A binder at this site had to cover nonpolar patches on neighbouring helices while accommodating the acidic side chains around them, which are costly to take out of water without a polar partner. The target was a Fido domain-containing protein from Vibrionaceae, and the starting design was a helical minibinder of 82 residues. All structures and outcomes here came from computation rather than measurement.

Target sequence: MITLSLDDVINIHDEILTTERGSQGYYGNDRLGGALGRIETNVLYGGMDDLFEVAALYIEAISKGHCFVDANKRTALTAASTFLELHDVTLKTEKNLAYVVESFVKNEINSNDLADILREMSIY

Starting binder sequence: NLEEALEKLRKATPKNFKEALKEALEEAGGEPEAILQILIVVAVIRRIYQNDPEYQKVVLEGFKELRKAFKEARERAARAAQ

At the start, binder helix 3 lay across the target's Ile12, Glu15, Ile16 and Leu86, with polar contacts to its Glu20, Ser81 and Leu91. Helix 4 met the target's Ile2, Glu85, Leu86 and Asp88, and helix 1 reached its Glu15. Each candidate was made by editing the running best, initially this starting binder.

The first candidate combined Leu6 to Lys in helix 1 with Gln37 to Lys in helix 3. Neither original residue had a consistent contact with the target. Binding after these edits was predicted to be much stronger, and both were carried forward. Lys37 only grazed target Asn11, Lys6 made no lasting contact, and binder Leu39 lost its packing against target Thr82. The contacts did not explain the gain. Added positive charge may have suited the acidic surface, but neither edit could be credited alone.

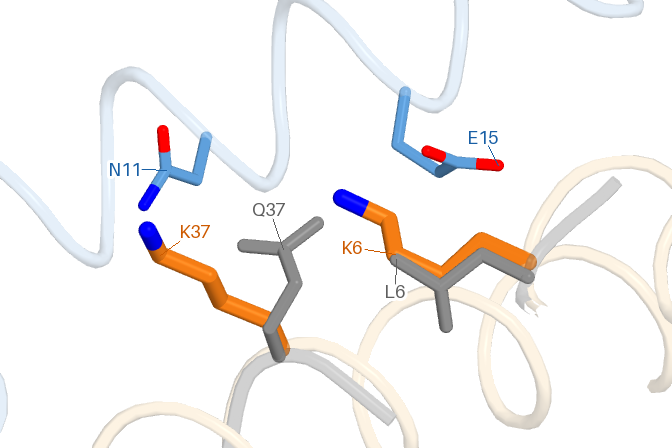
Gln37 to Lys and Leu6 to Lys with target Asn11 and Glu15, showing old side chains in gray, new ones in orange and target residues in blue. Dashes in these pictures mark polar contacts in a single prediction; a bond that most other predictions lack is treated as absent in the text.

Asn51 to Asp altered a loop residue that brushed target Lys95. Predicted affinity for this variant stayed about the same, and the edit was not kept. Asp51 found no regular partner, while binder Gln50 gave up its packing and backbone hydrogen bond with target Lys95 and settled against target Thr93. A nearby lysine was apparently not enough to give the new carboxylate a salt bridge.

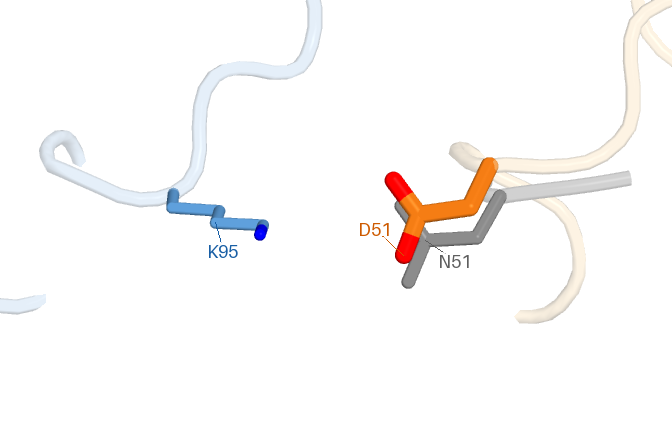
Asn51 to Asp, shown with target Lys95.

The next candidate paired Arg46 to Met in helix 3 with Leu60 to Tyr in helix 4. Arg46 had hydrogen-bonded to the backbone of target Leu91, and Leu60 had lightly touched target Thr90. Per the model, the pair probably lowered affinity, so the running best stood. Met46 rested against target Thr93, and Tyr60 engaged Thr90 no more than leucine had. Methionine's side chain cannot donate a hydrogen bond, a plausible cause of the decline, although the two edits were not separated.

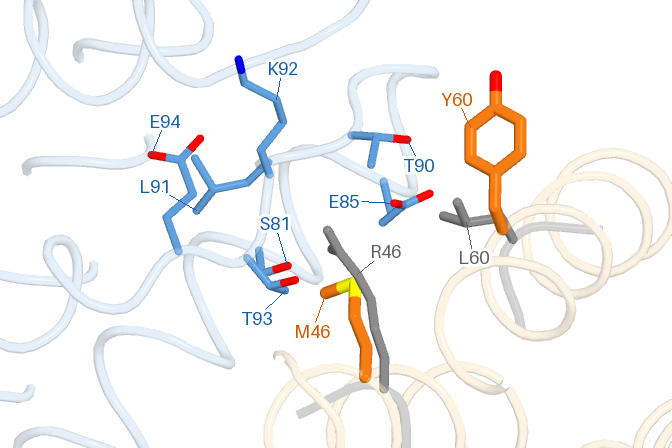
Arg46 to Met and Leu60 to Tyr, with target residues including Thr90, Leu91 and Thr93.

Leu36 to His came together with Arg46 to Asn, both in helix 3. Leu36 had lain against target Leu86, and Arg46 had held the backbone of target Leu91. The computed call was that binding was sharply down, and the pair was dropped. His36 contacted target Asp8 instead, while Asn46 merely skimmed target Leu91 and Thr93. Asparagine can donate hydrogen bonds but was probably too short to replace arginine, and losing the leucine may have added to the cost.

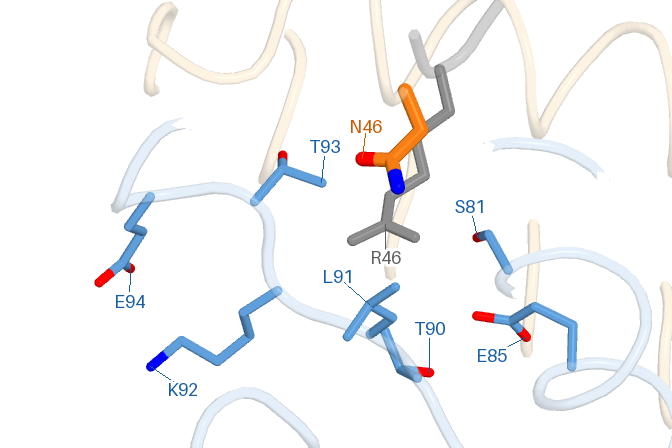
Arg46 to Asn, with target residues including Ser81, Leu91 and Thr93.

Arg46 to Ile changed that same partner of the target's Leu91 backbone on its own. On this prediction, the edit would have weakened binding, and it was set aside. Ile46 had no persistent contact. Binder Arg47 also lost its salt bridge to target Glu20, and binder Leu36 left target Leu86, though some new contacts formed elsewhere. This suggested that the long, hydrogen-bonding arginine helped to position the rest of helix 3.

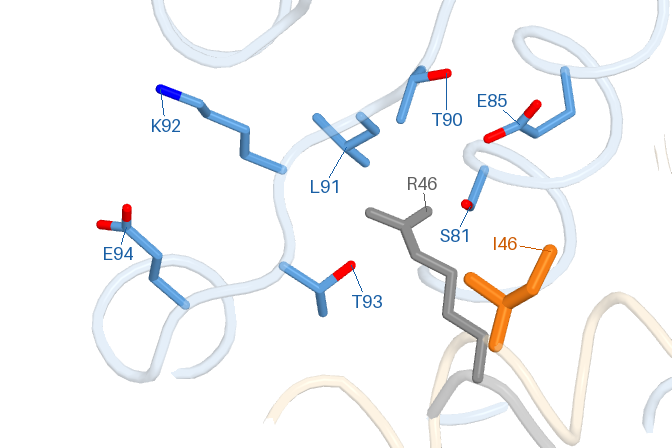
Arg46 to Ile beside target Ser81, Glu85 and the stretch from Thr90 to Glu94.

Another helix 3 candidate carried Lys37 to Arg and Arg47 to Tyr. Lys37 had grazed target Asn11. Arg47 had formed a salt bridge with target Glu20 while lying against the target's Arg74, despite their like charges. Modelled binding after these edits was much weaker, and neither was retained. Arg37 kept the faint Asn11 contact, and Tyr47 still leaned on target Arg74 but could not pair with Glu20. Since position 37 kept its charge, the missing salt bridge seemed the likelier cause.

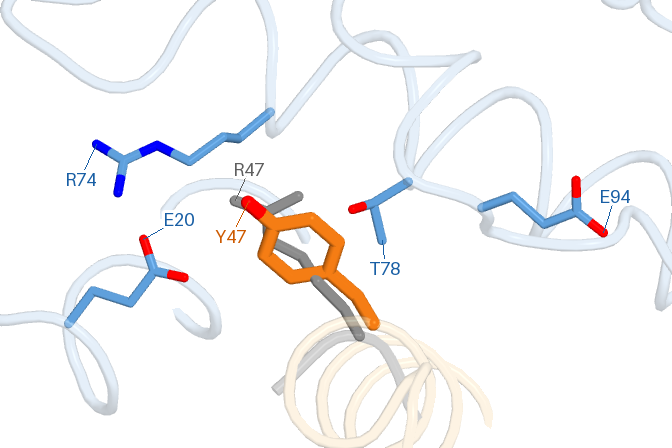
Arg47 to Tyr among target Glu20, Arg74, Thr78 and Glu94.

Val41 to Phe enlarged a helix 3 residue that sat against target Glu15. Predicted affinity went down, so valine stayed. Phe41 made only marginal contact with Glu15, whose salt bridge passed from binder Arg10 to binder Lys6. Arg10 also came away from target Thr18. The ring probably fitted this spot less well than a compact side chain and disturbed the neighbouring helix 1 contacts.

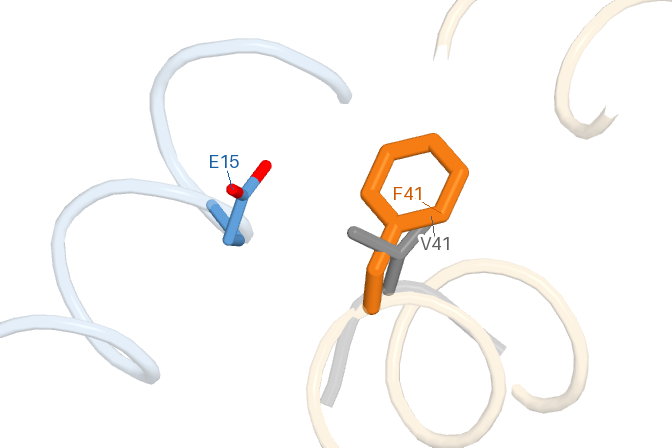
Val41 to Phe next to target Glu15.

Ile48 to Arg in helix 3 was tried with Phe63 to Lys in helix 4. Ile48 had contacted target Thr19 and Glu20, and Phe63 had rested on target Glu85. Per the model, these edits probably did little to affinity, and the running best was unchanged. Arg48 held no stable contact, whereas Lys63 kept the packing against Glu85 and added a salt bridge to it. A loss and a gain may have cancelled, or both positions may have been tolerant.

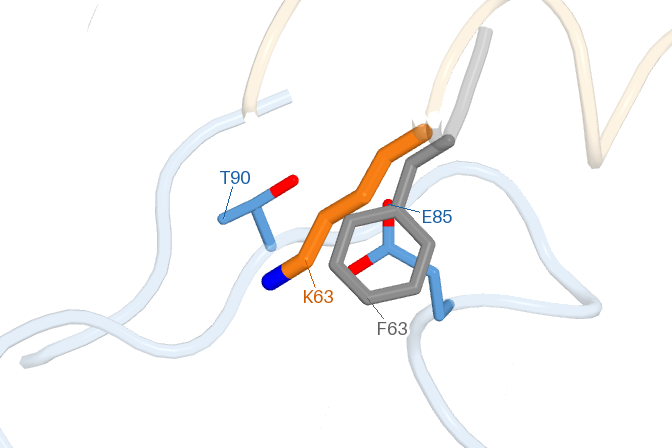
Phe63 to Lys with target Glu85 and Thr90.

Phe70 to Leu replaced a helix 4 ring that lay against target Ile2 and Leu86. Here the call was that predicted binding was up, and this candidate became the running best. Leu70 touched both residues only lightly. However, binder Leu39 now packed against target Leu86 and binder Arg67 hydrogen-bonded to the backbone of target Glu85, while contacts from binder Ile48 to target Glu20 and binder Gln50 to target Lys95 lapsed. The smaller side chain may have let its neighbours seat more closely.

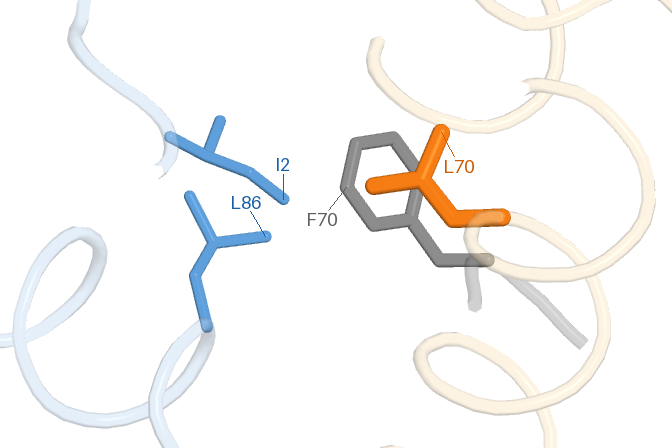
Phe70 to Leu with target Ile2 and Leu86.

Asn16 to Thr was then combined with Arg46 to Ile. Asn16, in a binder loop, had no regular target partner, while Arg46 in this running best hydrogen-bonded to target Ser81 and the Leu91 backbone. On this prediction, the pair would have made binding far weaker, and it was discarded. Neither new residue engaged the target steadily. As with Arg46 to Ile alone, binder Arg47 lost target Glu20 and binder Leu36 lost target Leu86. The repetition pointed to position 46, without excluding a cost from Thr16.

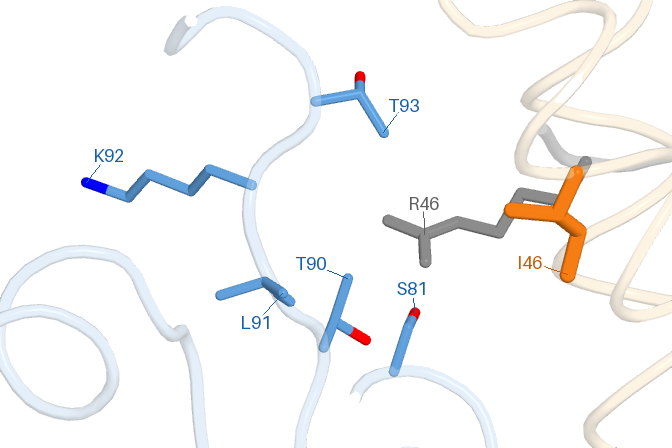
Arg46 to Ile near target Ser81 and the stretch from Thr90 to Thr93.

Ile40 to Ser and Arg47 to His both fell in helix 3. Ile40 had nestled against target Asn11, Ile12 and Glu15, and Arg47 had bridged to target Glu20 alongside target Arg74. Binding after these edits was expected to be much weaker, and they were not carried on. Ser40 kept Asn11 and Ile12 but lost Glu15, and His47 only brushed target Thr78. Binder Arg67 also lost its polar bonds to target Glu85. Reduced nonpolar bulk and a shorter, mostly neutral replacement for arginine could each have contributed.

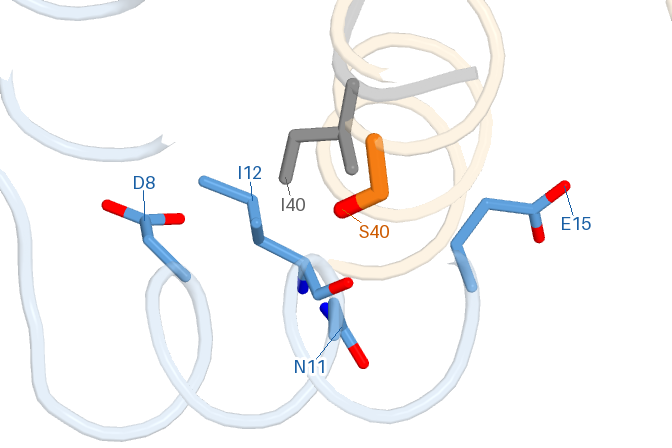
Ile40 to Ser facing target Asp8, Asn11, Ile12 and Glu15.

Val59 to Ala trimmed a helix 4 residue that had no sustained contact with the target. Predicted affinity for the variant went up, and the edit joined the running best. Ala59 had no such contact either, so the interface offered no explanation. Alanine favors a helix more than valine does, and the benefit may have arisen within the binder's own fold.

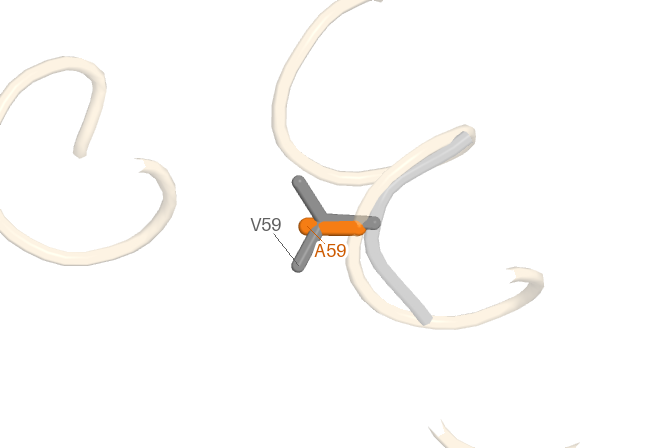
Val59 to Ala, with no target residue close enough to be drawn.

Arg46 to Met was next paired with Leu60 to Ile. Arg46 had bonded to the backbone of target Leu91, and Leu60 by now packed against target Thr90. Per the model, the pair probably lowered affinity greatly, and the running best was retained. Met46 made only glancing contacts with target Glu85, Thr90 and Thr93, and Ile60 lost hold of Thr90. Binder Arg67 lost its hydrogen bond and salt bridge to Glu85 as well. Both edits may have loosened the grip on this target loop.

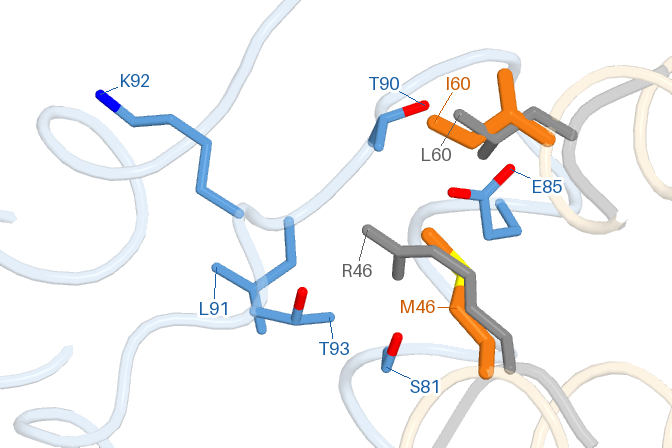
Arg46 to Met and Leu60 to Ile, with target residues including Glu85, Thr90, Leu91 and Thr93.

Arg47 to Glu reversed the charge of the residue that paired with target Glu20 and lay against target Arg74. The call from the prediction was that binding was steeply down, so arginine remained. Glu47 scarcely reached the target's Arg74 and Thr78. Although an acid might seem a good match for that arginine, no salt bridge formed, and attraction to Glu20 had probably turned into repulsion.

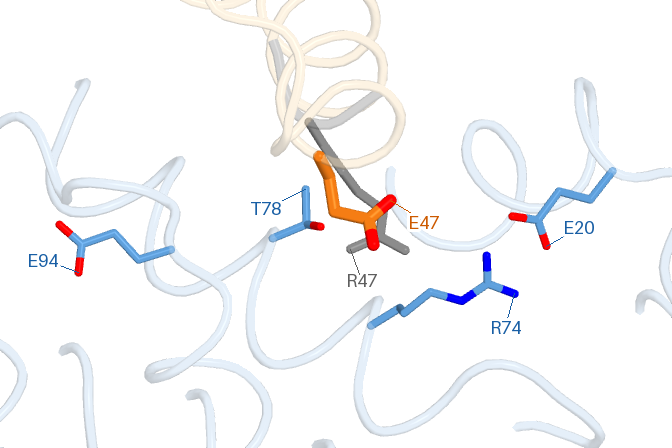
Arg47 to Glu among target Glu20, Arg74, Thr78 and Glu94.

Arg47 to Phe put an uncharged ring in place of the same partner of target Glu20 and Arg74. On this prediction, the edit would have left binding much weaker, and it was rejected. Phe47 lay instead against target Leu77, Ser81, Thr93 and Leu97, and binder Leu39 lost target Leu86. The new packing apparently could not make up for the Glu20 salt bridge, which tyrosine, histidine and glutamate had also forfeited.

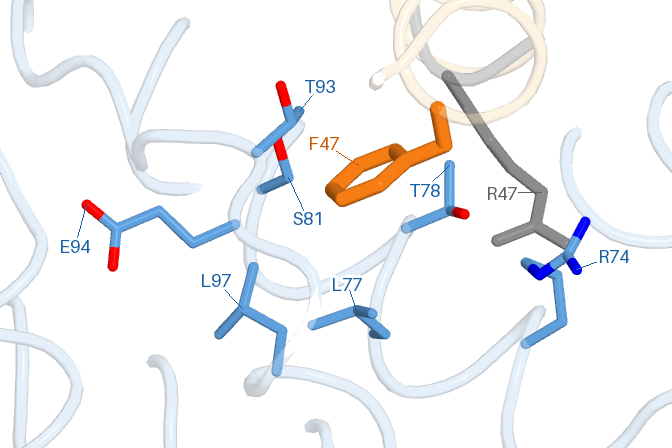
Arg47 to Phe, with target residues including Leu77, Ser81, Thr93 and Leu97.

Leu39 to Asn and Val41 to Lys made helix 3 more polar where it had touched target Leu86 and Glu15, respectively. Computed binding after these edits was far weaker, and neither was adopted. Asn39 still met Leu86, Lys41 formed a salt bridge with Glu15, and binder Lys37 gained one with target Asp8. Meanwhile binder Ile40 shifted from target Asn11 and Glu15 toward Asp8. The ion pairs probably did not repay the disturbed nonpolar packing, though each edit's share was unknown.

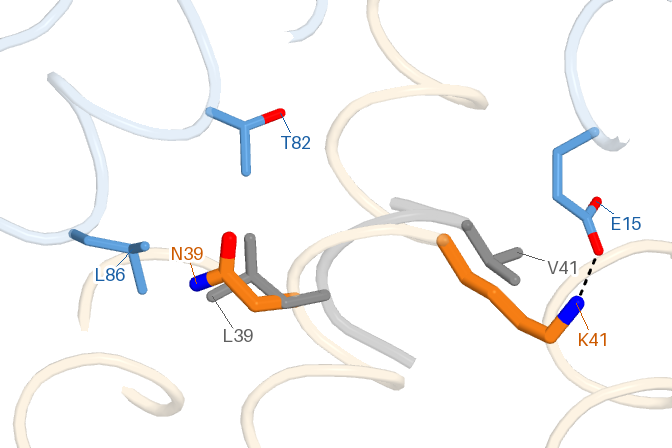
Leu39 to Asn and Val41 to Lys with target Glu15, Thr82 and Leu86.

Val44 to Met lengthened a helix 3 side chain that sat on target Glu15 and Ile16. Predicted affinity for this variant fell sharply, and valine was kept. The binder could no longer be placed reliably on the target, so no new contacts could be assigned. The site may have had room only for a short side chain.

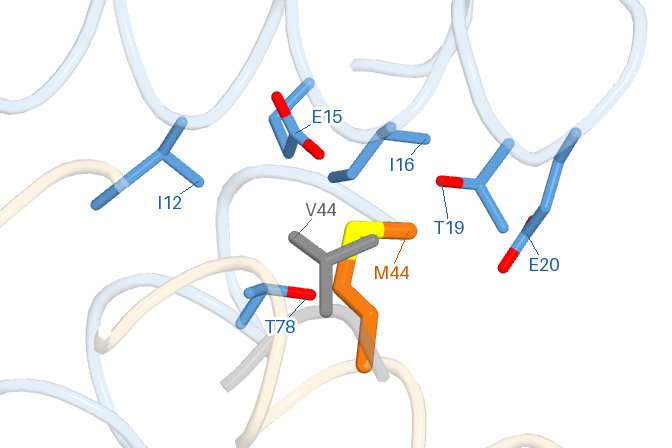
Val44 to Met, with target residues including Ile12, Glu15, Ile16 and Thr19.

Ile40 to Leu moved a branch in the side chain that contacted target Asn11, Ile12 and Glu15. Per the model, the edit probably caused a large loss of affinity, and isoleucine stayed. The predicted complex was too uncertain for its contacts to be read. Because the two residues have the same size and similar hydrophobicity, shape was the likely difference.

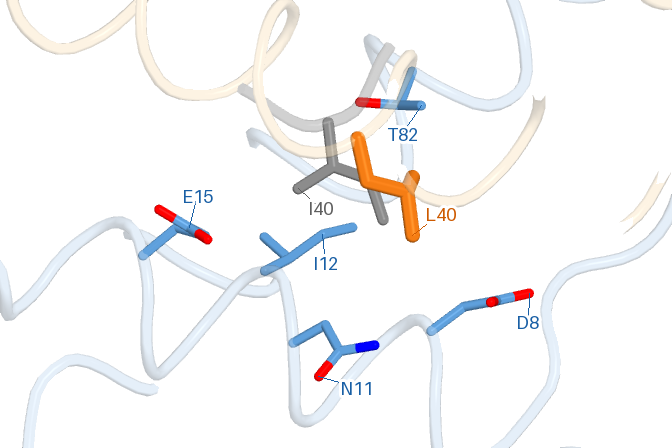
Ile40 to Leu with target Asp8, Asn11, Ile12, Glu15 and Thr82.

The overall best design carried Leu6 to Lys, Gln37 to Lys, Val59 to Ala and Phe70 to Leu. It was predicted to bind far better than the starting design, and its interface was modelled with confidence.

Final binder sequence: NLEEAKEKLRKATPKNFKEALKEALEEAGGEPEAILKILIVVAVIRRIYQNDPEYQKVALEGFKELRKALKEARERAARAAQ

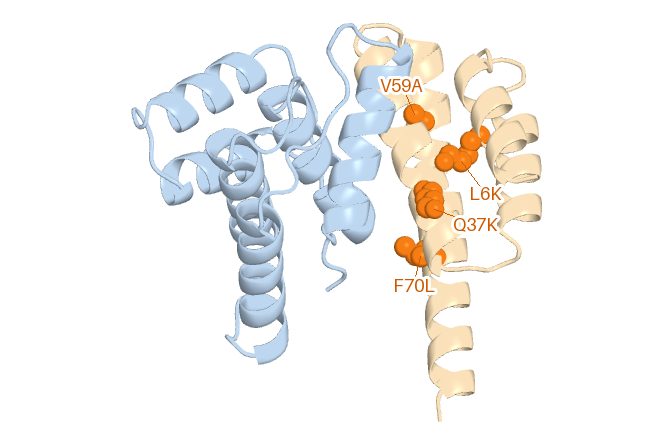
The whole final complex, with the target in pale blue, the binder in pale orange and the side chains that differ from the start as orange spheres.

The predictions favored a binder whose helix 3 combined closely fitted nonpolar side chains with long, charged ones. Binder Ile40, Val41 and Val44 covered the target helix bearing Ile12, Glu15 and Ile16, while binder Leu36 and Leu39 met target Leu86. Arginine was preferred at binder position 46, to reach the backbone of target Leu91, and at 47, to pair with target Glu20. Further salt bridges, never edited directly, joined binder Arg10 to target Glu15 and binder Arg67 to target Glu85 and Asp88.

Around that core, the predictions favored the lysine pair at binder positions 6 and 37, alanine at 59 and leucine at 70, none of which contacted the target more than lightly. They argued against replacing Arg46 or Arg47, enlarging Val41 or Val44, or reshaping Ile40. Polar replacements on the nonpolar face of helix 3, tried only in paired edits, were also disfavored, even when they brought new salt bridges.